Client: The target is an ArsR family transcriptional regulator from Pseudomonas veronii: MTDPMNPITLFKCLADDTRTKITMLVVSEGELCVCELTAALEMNQPKISRHLALLRSAGLLMDRRQGQWVYYRLNPDLPAWVTAVLKEVVDANQQWLETETKRLCAMNDRPINQAVCS

The starting nanobody, numbered sequentially, is: QVQLQESGGGLVQAGGSLRLSCAASGSTSGIFRMGWYRQAPGKLRELVAAIYSRGYIIYADSVKGRFTISRDNAKNTVYLQMNSLKAEDTAVYYCNAIVFSGGREDIYWGQGTQVTVSS

Consultant: All structures and outcomes here are computed, so they reflect predicted interfaces rather than measured affinities.

Client: What does E105Q do in the binder's CDR3?

Consultant: Predicted affinity increases, so this variant becomes the parent. E105 rests against target V27 and makes a backbone hydrogen bond to target R73. Q105 keeps that bond and adds one to V27's backbone, probably because its amide can donate a hydrogen bond where a carboxylate cannot.

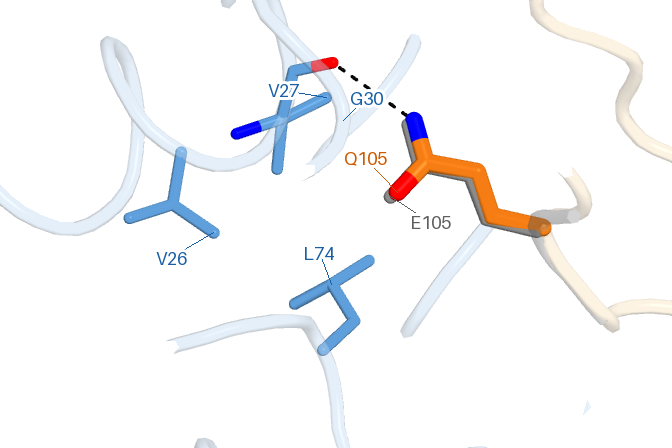
E105Q near target V26, V27, G30 and L74, with the old side chain gray, the new orange and target residues blue. Dashes in these pictures mark polar contacts in a single prediction; the text goes by what most predictions agree on, which may be fewer bonds.

Client: And G103P, in the same loop?

Consultant: It scores far below the parent. Both residues only graze the target around L78, A80 and T83, so the contacts explain little. Proline may restrict a turn that needs glycine's flexibility.

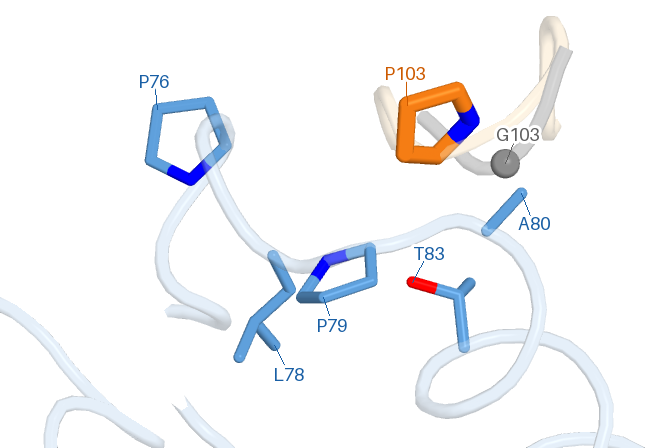
G103P beside target P76, L78, P79, A80 and T83.

Client: What about Q105E with Y108F, both in CDR3?

Consultant: The pair is predicted to bind much more weakly. Glutamate loses both of Q105's hydrogen bonds, to target V27 and R73, while binder position 108 has no steady contact either way. The first trial makes the reversion a likely contributor, though Y108F may add to it.

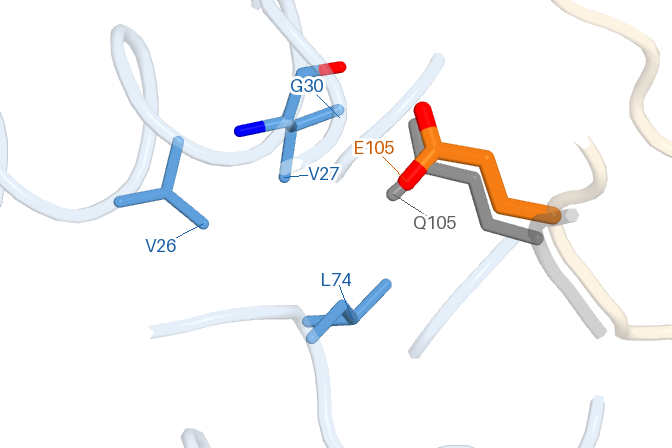
Q105E near target V26, V27, G30 and L74.

Client: How does I107H fare?

Consultant: Predicted affinity decreases sharply. I107 in CDR3 lies against target G30, and with histidine no reliable binding pose emerges. A polar ring may fit poorly against that exposed backbone.

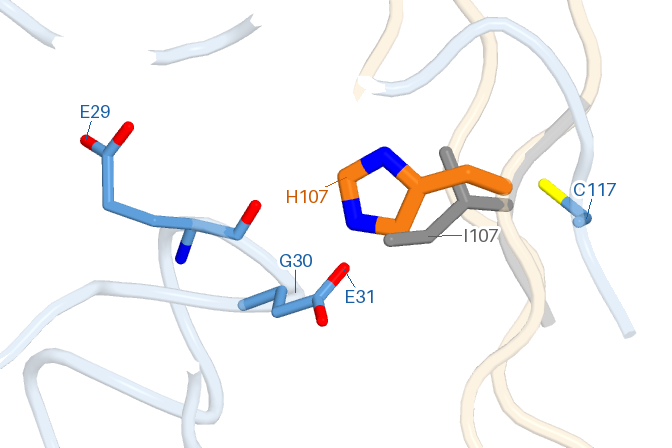
I107H overlaid on the parent's pose, near target E29, G30, E31 and C117.

Client: And Y59W in CDR2 with I98Y in CDR3?

Consultant: That is a far poorer predicted binder, with no dependable pose. In the parent, Y59 just brushes target C105 and I98 sits against target E29. Both replacements are larger, so crowding is plausible, but I cannot separate their effects.

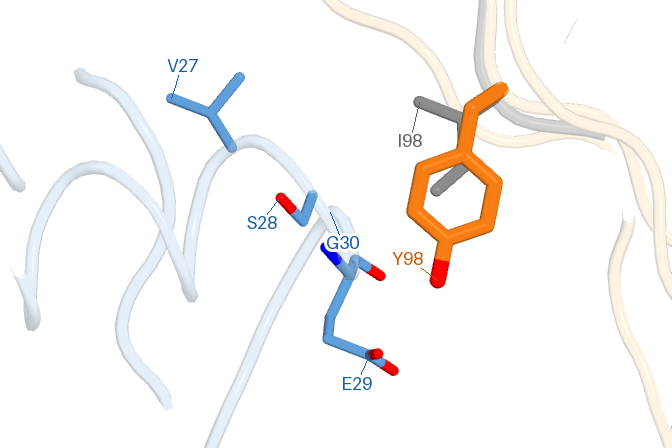
I98Y overlaid on the parent's pose, near target V27, S28, E29 and G30.

Client: What happens with F32Q in CDR1 and Y56H in CDR2?

Consultant: Together they are predicted to impair binding severely, and the pose becomes uncertain. The parent's F32 nestles among target V27, K87, V90 and D91, while Y56 leans on target Q94. Losing the ring against the valines could be costly, although this trial isolates neither mutation.

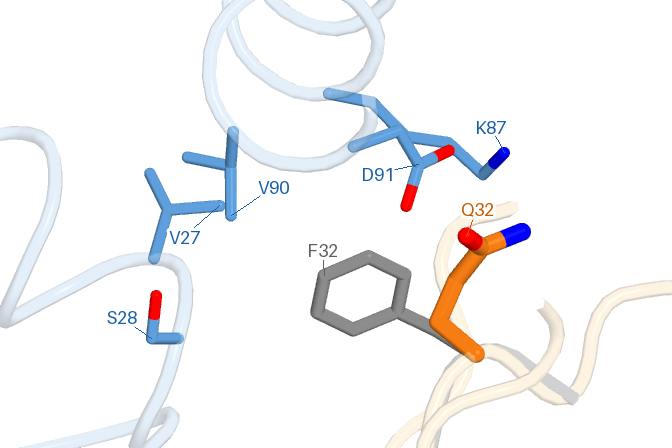
F32Q overlaid on the parent's pose, among target V27, S28, K87, V90 and D91.

Client: What about F32W?

Consultant: This is predicted to bind more tightly and is carried forward. Tryptophan keeps all of phenylalanine's contacts, reaches target S28 and forms a hydrogen bond to target D91. The indole seems well matched to this patch, offering a broad face for the valines and an NH for the aspartate.

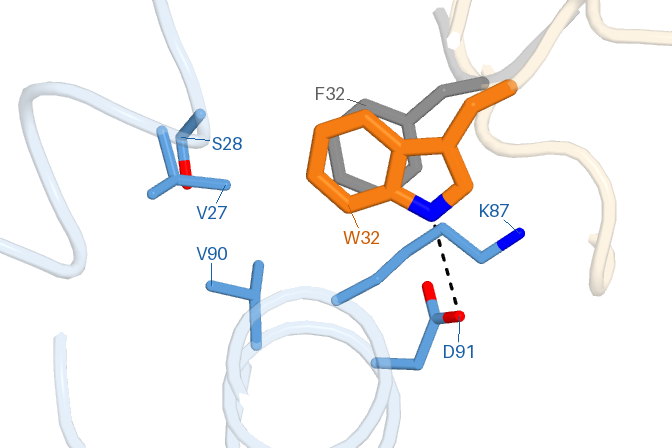
F32W among target V27, S28, K87, V90 and D91.

Client: And F100L with G103F in CDR3?

Consultant: The variant scores far below the parent and cannot be placed with confidence. The parent's F100 covers target T83 and K87, while G103 skims the surface nearby. Leucine may cover too little, or phenylalanine may crowd the loop; either could be responsible.

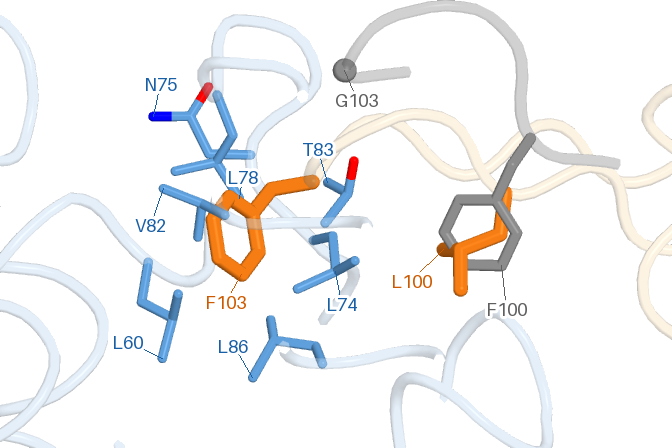
F100L and G103F overlaid on the parent's pose, near target L74, N75, L78, T83 and L86.

Client: How about G102Y?

Consultant: Predicted affinity decreases. G102's backbone hydrogen bond to target T83 is lost, and tyrosine makes only glancing contact with target A80. Binder G103 takes over the bond to T83, suggesting that the loop adjusts while gaining little from the ring.

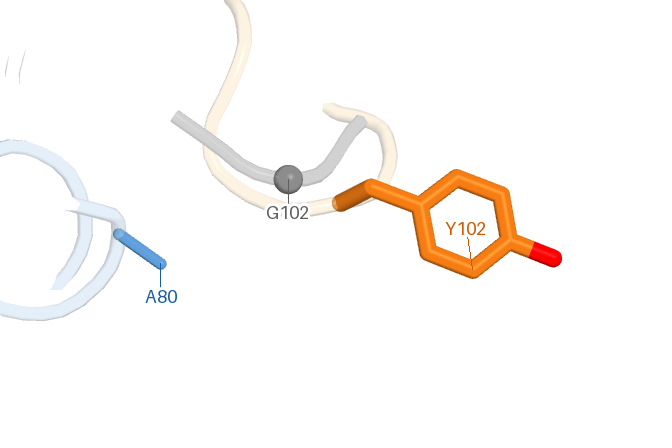
G102Y beside target A80.

Client: What do Y52W and R54K do in CDR2?

Consultant: They are predicted to improve binding, and both enter the parent. W52 keeps tyrosine's contact with target Q94 and adds S28. K54 stays against target D91 but loses arginine's salt bridges to E88 and D91. The pose shifts, with binder G103 gaining a backbone hydrogen bond to T83 and binder Y37 losing its hydrogen bond to E29. The larger ring may help, but neither mutation can be credited alone.

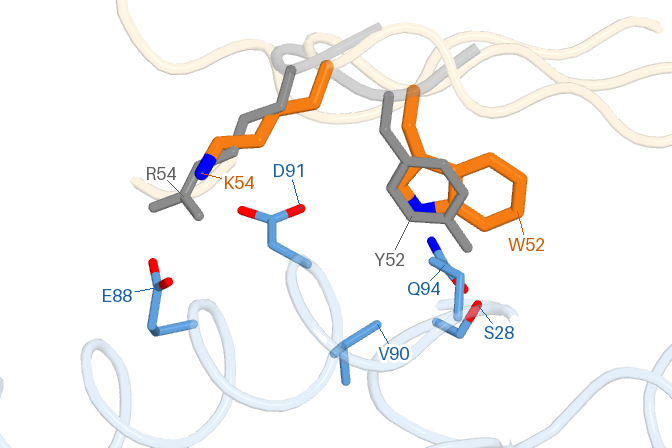
Y52W and R54K near target S28, E88, V90, D91 and Q94.

Client: And R33H in CDR1?

Consultant: It is a much poorer predicted binder. R33 forms a salt bridge with target E29 and a hydrogen bond to the backbone of target S28. Histidine, shorter and mostly neutral, makes neither, and the pose shifts.

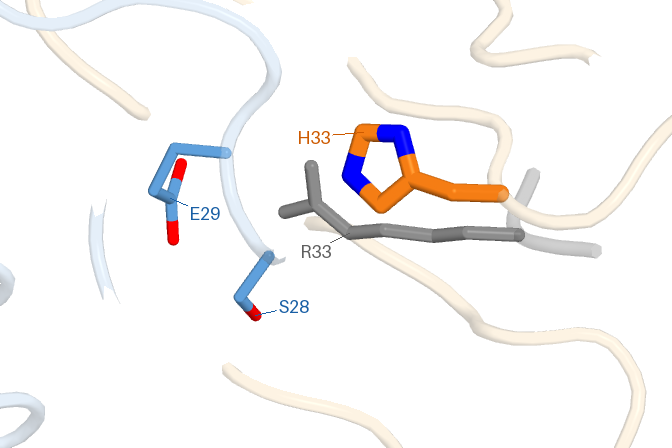
R33H beside target S28 and E29.

Client: What about I58K in CDR2?

Consultant: That is predicted to bind more weakly. I58 lies against target T101 and C105. Lysine keeps T101 and gains a salt bridge to target E29, but loses C105 as the pose moves. The new charge pair apparently does not repay the disturbed nonpolar packing.

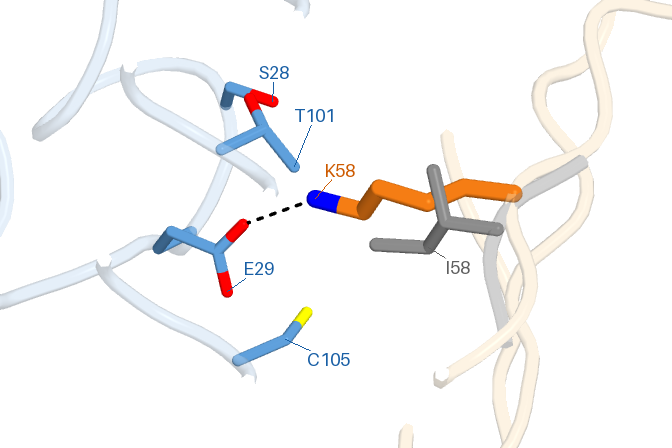
I58K near target S28, E29, T101 and C105.

Client: And Y56F together with F100Y?

Consultant: Predicted affinity decreases greatly. One hydroxyl is removed and another added, yet binder position 56 still meets target Q94, and position 100 still meets T83 and K87. The pose shifts, but the contacts do not explain the loss or show which mutation causes it.

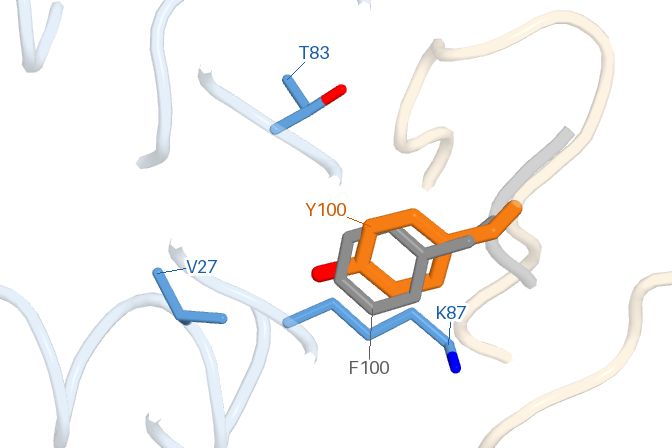
F100Y near target V27, T83 and K87.

Client: How does Q105F compare?

Consultant: It scores below the parent. Phenylalanine lies against target V27, L74, T83 and K87, but both of glutamine's hydrogen bonds, to V27 and R73, disappear. As with glutamate, the side chain cannot donate to V27's backbone, and extra packing seems not to compensate.

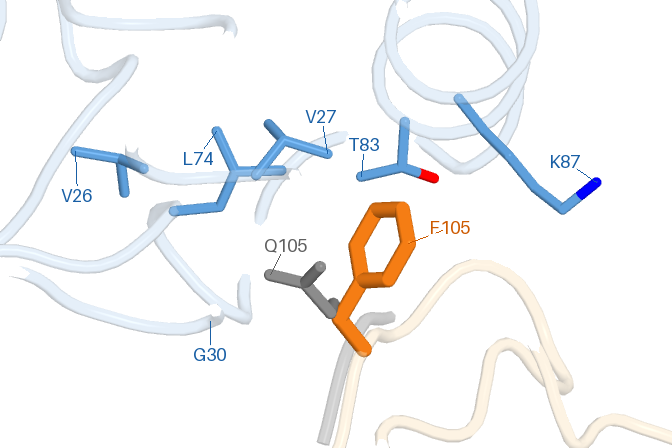
Q105F among target V26, V27, G30, L74, T83 and K87.

Client: What happens with R33Y?

Consultant: It is predicted to impair binding greatly, leaving no credible pose. Tyrosine cannot replace arginine's salt bridge to target E29. Together with the histidine result, this suggests a need for a long, positively charged side chain.

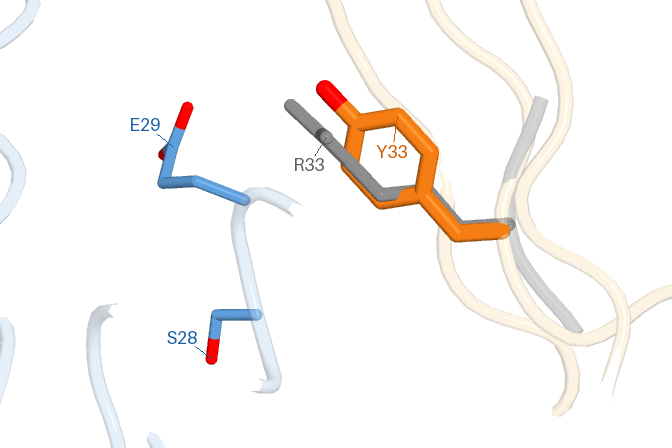
R33Y overlaid on the parent's pose, beside target S28 and E29.

Client: And Y56H alone?

Consultant: Predicted affinity is essentially unchanged, and the parent stays. Histidine rests on target Q94 as tyrosine does, so a smaller ring seems sufficient. This points to F32Q as the likelier problem in the earlier pair, although that trial has a different parent.

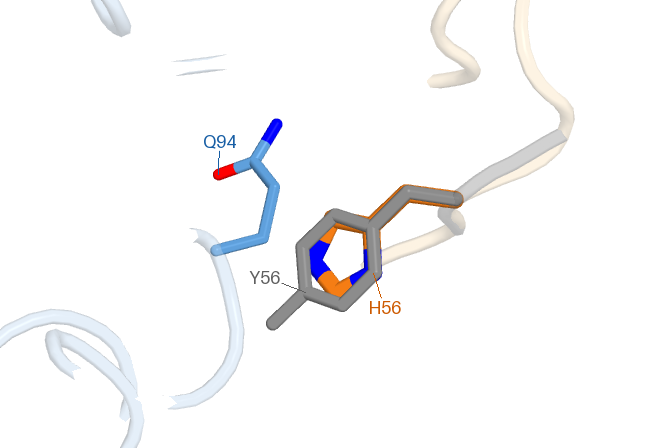
Y56H beside target Q94.

Client: Which design is best overall?

Consultant: The one carrying F32W, Y52W, R54K and E105Q, a far better predicted binder than the start, with a confidently modelled interface: QVQLQESGGGLVQAGGSLRLSCAASGSTSGIWRMGWYRQAPGKLRELVAAIWSKGYIIYADSVKGRFTISRDNAKNTVYLQMNSLKAEDTAVYYCNAIVFSGGRQDIYWGQGTQVTVSS

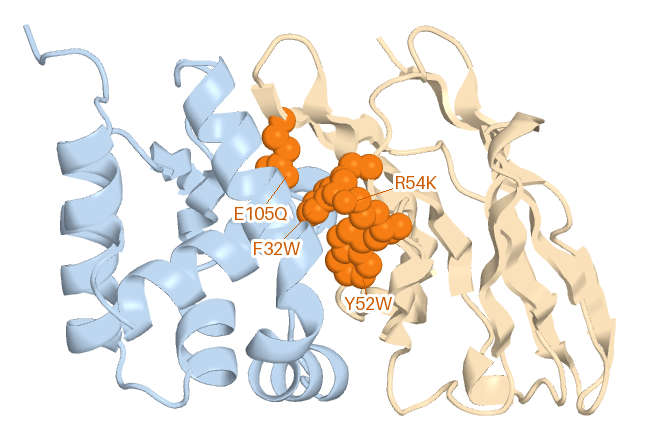
The final complex, with the target pale blue, the binder pale orange and the changed side chains as orange spheres.

Client: What does this target want from a binder?

Consultant: The predictions favor an interface centered on target V27 to G30 and the helical surface from T83 to Q94. On the binder, they favor tryptophan at 32 to cover target V27 and V90 and bond to D91, arginine at 33 for target S28 and E29, and glutamine at 105 to bond with V27 and R73. W52 and K54 are supported only as a pair. Isoleucine suits 58 and 107, while 56 accepts tyrosine or histidine. I98 and F100 seem worth keeping, though neither is changed alone.

The predictions argue against replacing the binder's R33 with a ring, putting bulk or rigidity at G102 and G103, and giving up Q105's hydrogen bonds for more packing. They also caution against trading nonpolar contact for a salt bridge, as at binder position 58.